Scientist: A lone phenylalanine, set on a strand in a site rich in charged residues, marks our target, a bacterial methylmalonyl-CoA epimerase.

The target sequence is: MLKRINHIALVVPELDSAKRFWIDVMGLPLEQEEHVAEQRVDVAFMPLDGTNIELLKPTDGESGVAKYLDRRGPGMHHICFEVDDIDAALVELRNASVPLIDEEPRSGHDGKQYAFIHPKGTGGVLVELYQINP

The starting minibinder, 85 residues long, is: SELIEELEAIVEEIEELLEEADDDDESFKEIREMFKEAVKLVERFEEEIENGEGDEEEILDIFFIVNNRLLTIRDLLREELAKRQ

The two are predicted to dock like this:
């Protein structure tokens, strides 16, 4: 089912201070920074061996990421795994009685398909499945 | 709960904005479908809270996702309505 880890998303209050740790101290490269208006975040992408560490900074107080910071503080938001066939992966998860947030794949802004697994089925971790190839 | 009230307030705002949208205007069709799906998820979230089906962290994870989806829908709807001015 799983191909590789696509990204690990971290919620942070400020990009610059988080980047000082991950880039200046830990030595990760900064591939790109992007304002993602649809998700109401500024994102820093820091690749390591084909996996991104993604820093998410909210751009307004209404967003879910802003509410995350308010309630939990900075921390790990979710892990995203790549799959070759997201429809088949969701069928397998349903057959294993794993609760899903998304019962069907959703299309992201880039047209790629994704779905979230319910954290009560993962031991408390928010897990995203992501299909890169059509 | 406070989280449910926050989601319901956004849902009500979107419903009010949709009253301004012409039902025959194809430009709103996709937005209405997105809203339908988001409302289904809100209803599942409310049901999980009523049944005591999750701990606080699990509830917050669902809330974050649903909240952002509703805000995206509201933003798209506001943009589309503004084009009719």
């Amino acid at each position: 089912m799983l191909k590789r880890i696509n990204h690990i998303a971290l919620v942070v209050p400020e990009l610059d201070s988080a980047k000082r740790f991950w880039i200046d101290v830990m030595g990760l490269p900064l591939e790109q920074e992007e304002h993602v208006a649809e998700q109401r975040v500024d994102v820093a992408f820091m690749p390591l061996d084909g996996t991104n560490i993604e820093l998410l900074k909210p751009t307004d107080g209404e967003s879910g990421v802003a509410k995350y910071l308010d309630r939990r503080g900075p921390g790990m938001h979710h892990i995203c795994f790549e799959v070759d066939d997201i429809d088949a992966a969701l069928v397998e998860l349903r057959n294993a009685s794993v609760p899903l947030i998304d019962e069907e794949p959703r299309s992201g802004h880039d047209g790629k398909q994704y779905a979230f697994i319910h954290p009560k089925g993962t031991g408390g971790v928010l897990v995203e499945l992501y299909q890169i190839n059509p | 709960s406070e989280l449910i009230e926050e989601l319901e307030a956004i849902v009500e705002e979107i419903e009010e904005l949709l009253e301004e949208a012409d039902d025959d205007d194809e430009s709103f069709k996709e937005i209405r479908e997105m809203f339908k799906e988001a409302v289904k998820l809100v209803e599942r979230f409310e049901e999980e809270i009523e049944n005591g089906e999750g701990d606080e962290e699990e509830i917050l994870d669902i809330f974050f996702i649903v909240n952002n989806r509703l805000l995206t829908i509201r933003d798209l709807l506001r943009e589309e309505l503004a084009k009719r001015q």

How do they meet?

Colleague: Every structure and binding effect here is a model's prediction, not an experimental finding. The binder's third helix supplies most of the interface, with nonpolar contacts in the middle and salt bridges around them, and the first two helices add support. We compare each design with the template, meaning the best design so far.

Scientist: What does M34E do in the binder's second helix?

Colleague: Predicted stability stays about the same. The methionine has no consistent partner, while glutamate forms a salt bridge with target R106. Exposed charges already interact well with water, so pairing them may bring little net benefit.

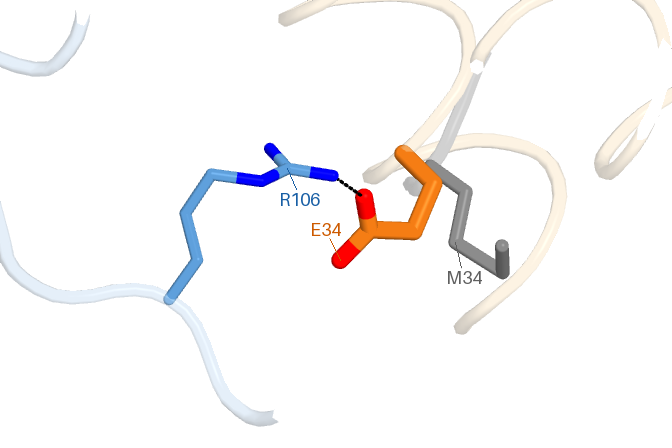
Binder replacement M34E near target R106, with the old side chain in gray, the new one in orange and the target in blue. Here and below, any dashes link polar atoms that lie close in one sampled model; the text counts only contacts that most of the models share.

Scientist: And E2L, in the first helix?

Colleague: There is no clear predicted change. The salt bridge to target R71 goes, as does binder L60's contact with that arginine. Binder F64 and N67 gain contacts with target R72 and K67, respectively, which may compensate.

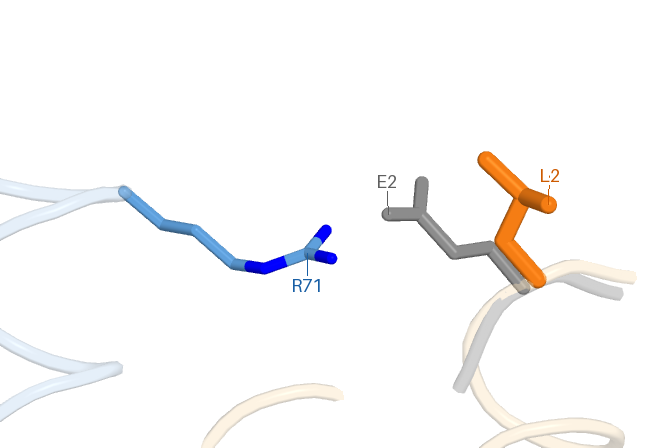
Binder replacement E2L, shown with target R71.

Scientist: What about E53D, in the loop before the third helix?

Colleague: It is predicted to be neutral. Glutamate forms a salt bridge with target K120, which the shorter aspartate only grazes, so that bridge appears dispensable. Binder N67 also gains a hydrogen bond to target K67.

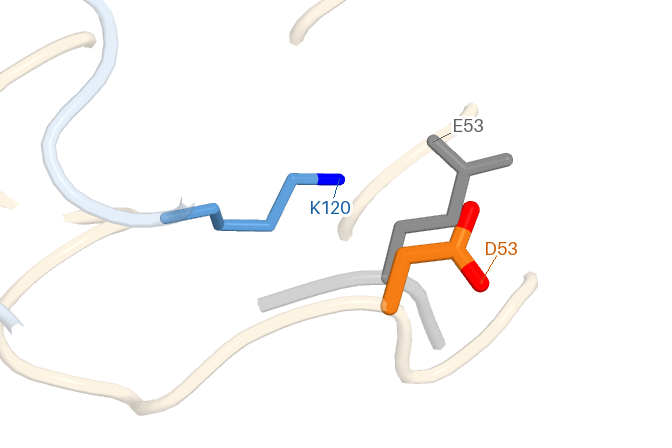
Binder replacement E53D, shown with target K120.

Scientist: How does L71R fare in the third helix?

Colleague: It is predicted to destabilize the complex. Leucine rests against target R40 and E62, whereas arginine gives up that packing and brings a positive charge near R40, probably causing repulsion. Binder T72 also loses its hydrogen bond to the backbone of target E38.

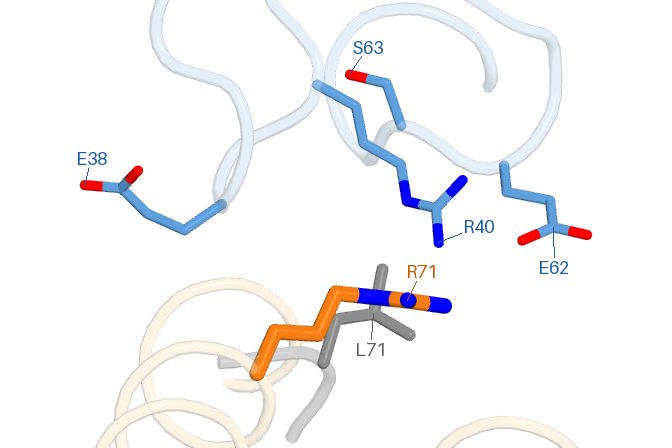
Binder replacement L71R, with target E38, R40, E62 and S63.

Scientist: What follows from I65E, midway along that helix?

Colleague: A large predicted loss. Isoleucine lies against target F116, that lone phenylalanine, and L126. The glutamate design cannot be placed reliably on the target, so its contacts are unknown, but burying a charge against these nonpolar side chains would likely be costly.

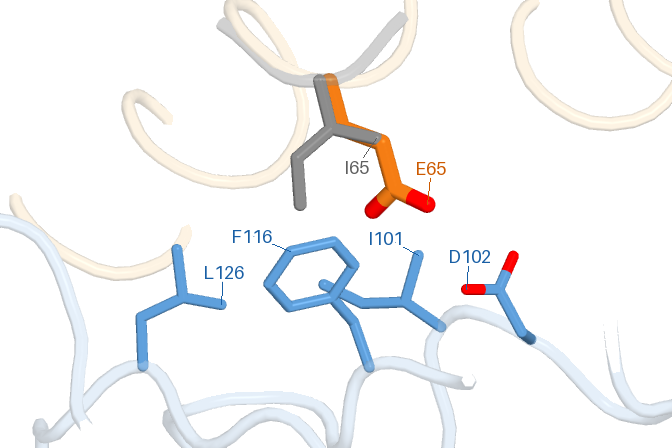
Binder replacement I65E laid onto the template's pose, with target I101, D102, F116 and L126.

Scientist: And R69K, one turn further on?

Colleague: It is predicted to destabilize the complex greatly. Both side chains form a salt bridge with target D102 and sit near the positive target R106, but only arginine packs against R106. Its flat, charge-spreading head may suit that neighbour better than lysine's compact tip. The hydrogen bond from binder N68 to the backbone of target G64 also disappears.

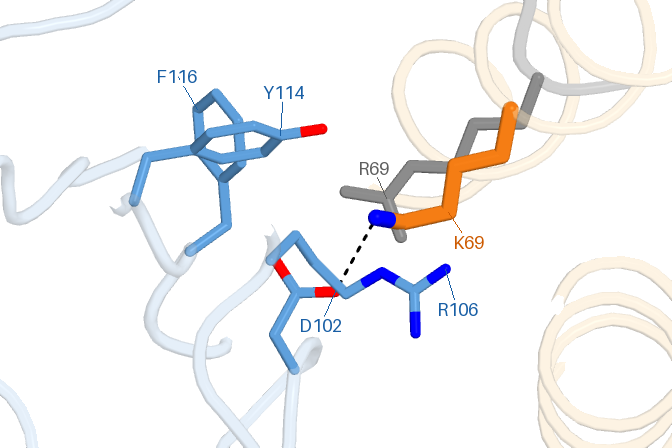
Binder replacement R69K, with target D102, R106, Y114 and F116.

Scientist: Back in the first helix, what does E2D do?

Colleague: Predicted stability holds level. Aspartate preserves the salt bridge with target R71. Since leucine does about as well without it, this position seems tolerant.

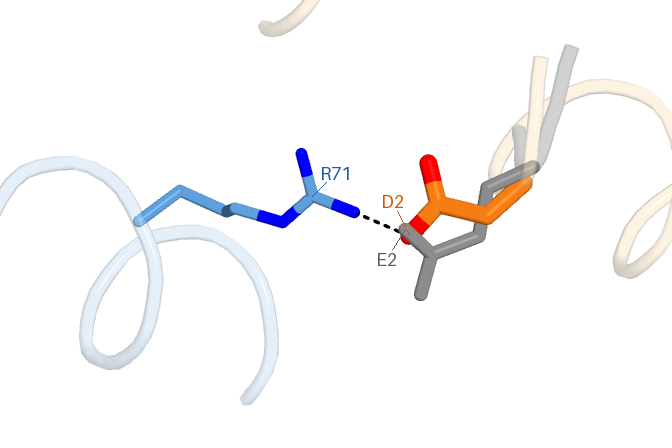
Binder replacement E2D, shown with target R71.

Scientist: What about E48T, in the second helix?

Colleague: That is a predicted loss. Glutamate both hydrogen-bonds to target H118 and lies against it, while threonine makes no lasting contact with the target. Its short, branched side chain probably cannot span the gap.

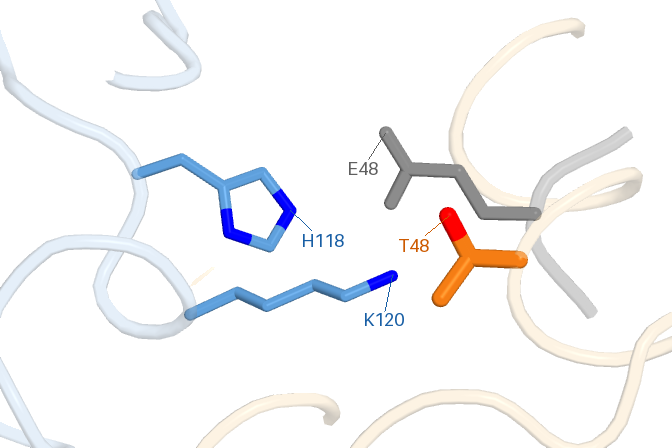
Binder replacement E48T, with target H118 and K120.

Scientist: How does the third helix take F64I?

Colleague: With neither gain nor loss predicted. Phenylalanine contacts target G64, K67 and Y68, and isoleucine trades K67 for target H77. Binder N67 shifts its hydrogen bond from the backbone of target E62 to that of G64. An aromatic ring seems optional in this template.

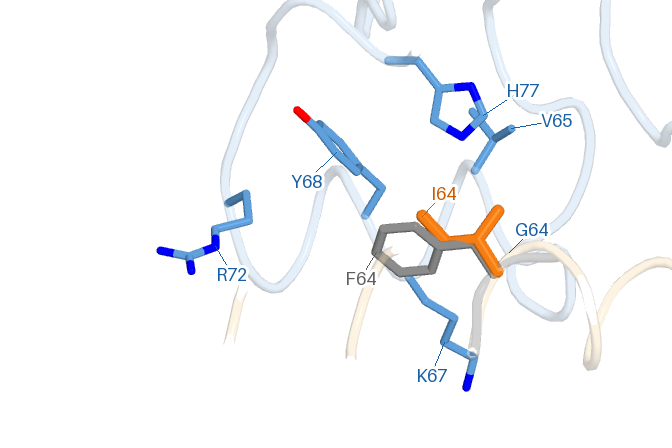
Binder replacement F64I, with target G64, V65, K67, Y68, R72 and H77.

Scientist: And L71W, further along?

Colleague: The prediction is essentially unchanged. Tryptophan retains leucine's packing against target R40 and E62. Other contacts rearrange: binder L3 reaches target K67, while binder N68 and T72 lose their hydrogen bonds to the target backbone. Since the T72 bond goes here too, the result for L71R more likely reflects charge or lost packing.

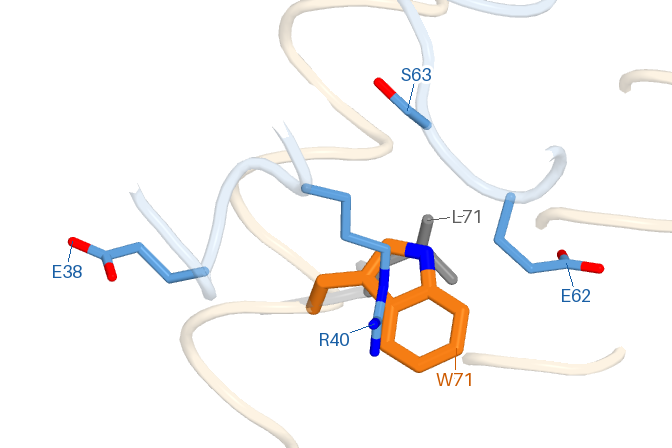
Binder replacement L71W, with target E38, R40, E62 and S63.

Scientist: What does D61L do, early in the third helix?

Colleague: It is predicted to stabilize the complex, and this design succeeds the starting one as the template. Aspartate forms a salt bridge with target R72 and touches target P119 and L126. Leucine gives up the bridge, keeps the other contacts and adds target Y68 and H77. These largely nonpolar surroundings probably suit a hydrocarbon better than a charge stripped of water. Nearby, binder E57 gains a hydrogen bond to target Y68, while binder I65 loses touch with target L126.

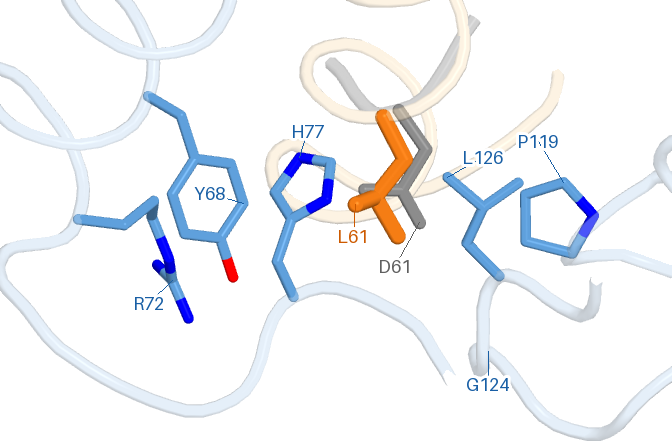
Binder replacement D61L, with target Y68, R72, H77, P119, G124 and L126.

Scientist: What about L3Q, in the first helix?

Colleague: It gives a predicted loss. In this template, leucine leans on target R71, which glutamine scarcely reaches. Arginine's long stem offers a nonpolar surface, which may favor leucine over a polar amide.

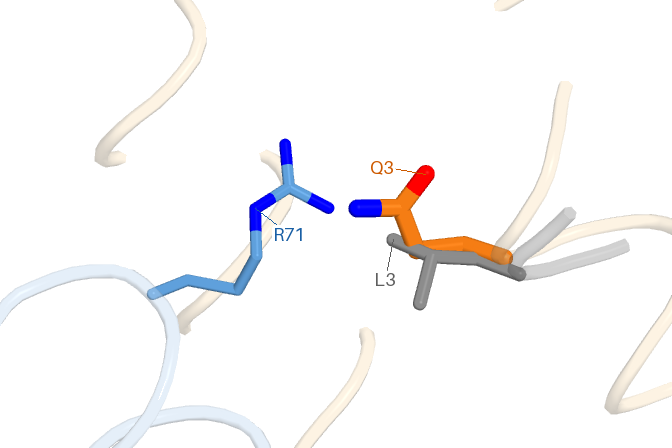
Binder replacement L3Q, shown with target R71.

Scientist: How does M34E fare on this template?

Colleague: Again, no appreciable change is predicted. Glutamate pairs with target R106 where methionine has no regular partner, and binder I65 regains target L126. Extra contacts alone need not improve a design.

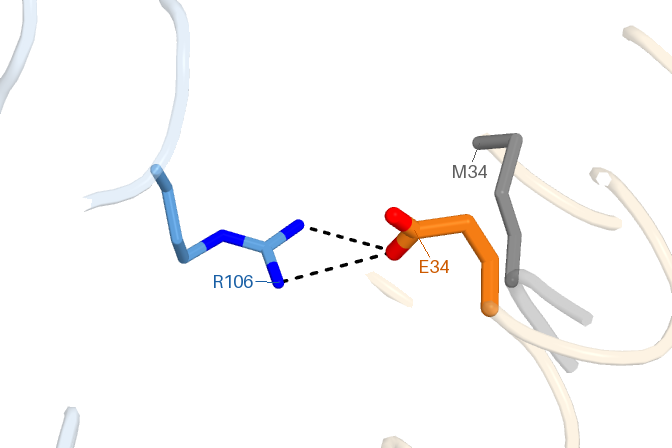
Binder replacement M34E, again with target R106.

Scientist: And N67L, in the third helix?

Colleague: This design is predicted to destabilize the complex. Asparagine hydrogen-bonds to the backbone of target E62. Leucine's side chain cannot, and settles against target G64 instead. That exposed stretch of backbone seems to prefer a polar partner.

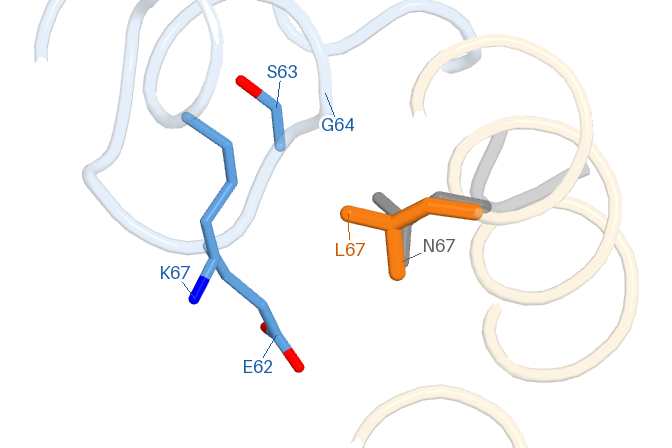
Binder replacement N67L, with target E62, S63, G64 and K67.

Scientist: What happens with I62A, in the same helix?

Colleague: The predicted loss is large. Isoleucine spans target I101, H118 and P119, while alanine reaches only H118, probably leaving a gap. A new salt bridge between binder R44 and target E103 does not make up the difference.

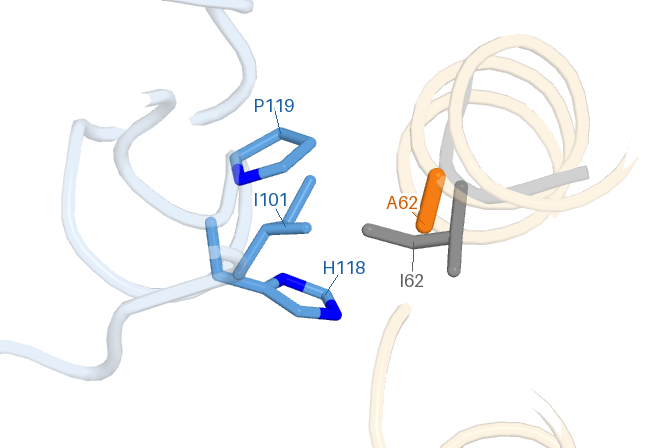
Binder replacement I62A, with target I101, H118 and P119.

Scientist: And I65N, a turn along?

Colleague: It is predicted to destabilize the complex severely. Asparagine touches target I101 and F116 just as isoleucine does here, although binder E58 loses its contact with target G124 and binder N68 its hydrogen bond to target G64. Together with I65E, this suggests that polar groups pay heavily for covering this patch.

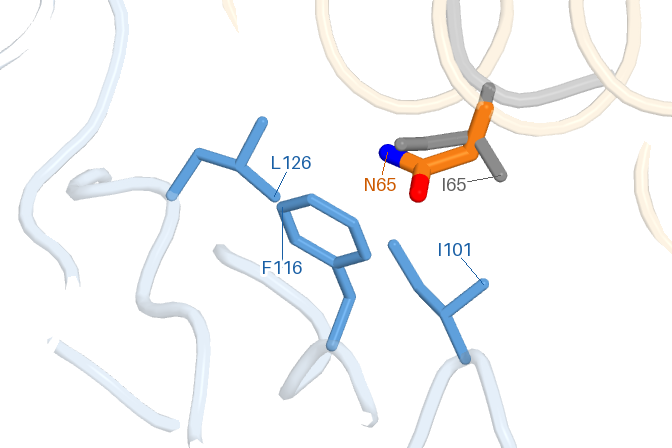
Binder replacement I65N, with target I101, F116 and L126.

Scientist: What does G54V do, in the loop before the third helix?

Colleague: It brings a predicted gain and joins D61L in the template. Glycine has no persistent target contact, and valine only brushes target H118 and K120. Binder I65 regains target L126, but binder E53 loses its salt bridge to target K120, and binder E57 its contacts with target Y68. These contacts do not explain the gain, though valine may restrict the loop's flexibility.

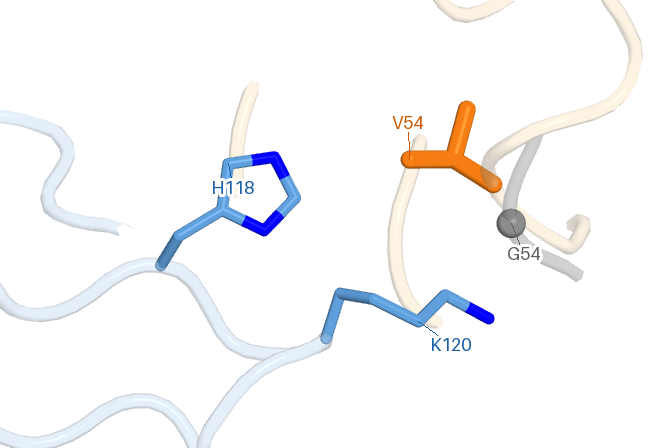
Binder replacement G54V, with target H118 and K120.

Scientist: How about F64M, in the third helix?

Colleague: It is predicted to destabilize the complex. Both side chains meet target G64, V65 and H77, so their own contacts offer no explanation. Elsewhere, binder L61 loses target H77, and binder N67 its hydrogen bond to the backbone of target E62. Flexible methionine may brace its neighbours less well than phenylalanine or, in the starting template, isoleucine.

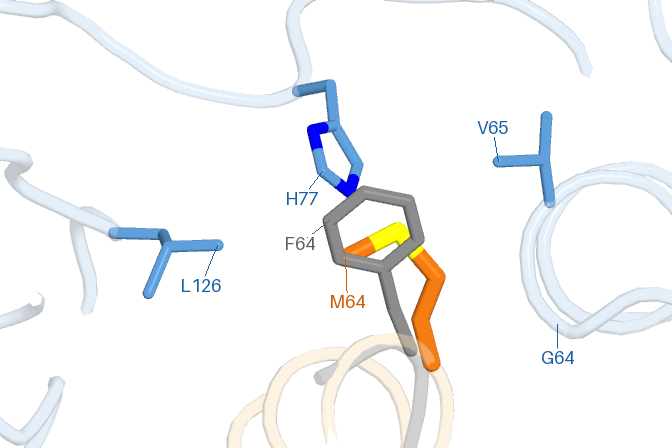
Binder replacement F64M, with target G64, V65, H77 and L126.

Scientist: Which design is best overall?

Colleague: The one carrying D61L and G54V, which shows a large predicted gain over the start and a confidently modelled interface.

Its sequence is: SELIEELEAIVEEIEELLEEADDDDESFKEIREMFKEAVKLVERFEEEIENGEVDEEEILLIFFIVNNRLLTIRDLLREELAKRQ

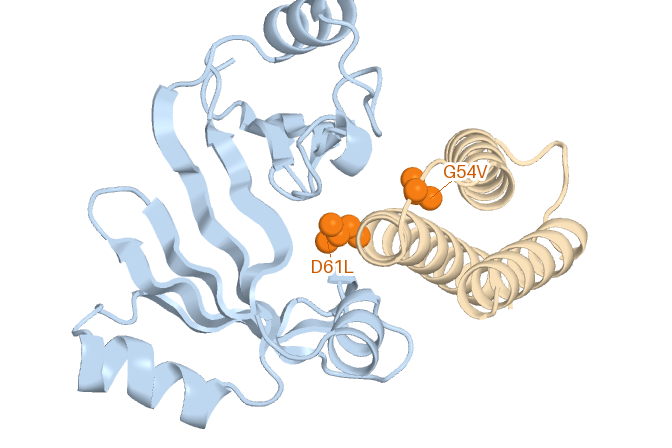
The whole final complex, with the target in pale blue, the binder in pale orange and the side chains introduced by G54V and D61L as orange spheres.

Scientist: So what does this target want from a binder?

Colleague: The predictions favor a nonpolar face on the third helix. Binder L61 covers target Y68, H77, P119 and L126, binder I62 meets target H118 and P119, and binder I65 covers target I101, F116 and L126. Binder position 64 favors phenylalanine over methionine, with isoleucine tolerated in the starting template. Position 71 accepts leucine or tryptophan, and loop position 54 favors valine over glycine.

Around that face, they favor particular partners: binder R69 for target D102 and R106, binder E48 for target H118, binder N67 for the backbone of target E62, and leucine over glutamine at binder position 3. Salt bridges from binder positions 2, 34 and 53 seem to matter little.

On the binder, the predictions argue most strongly against a polar or charged residue at 65, shrinking 62 to alanine, and lysine at 69. They also disfavor arginine at 71 and giving up the hydrogen-bonding contacts at 48 and 67.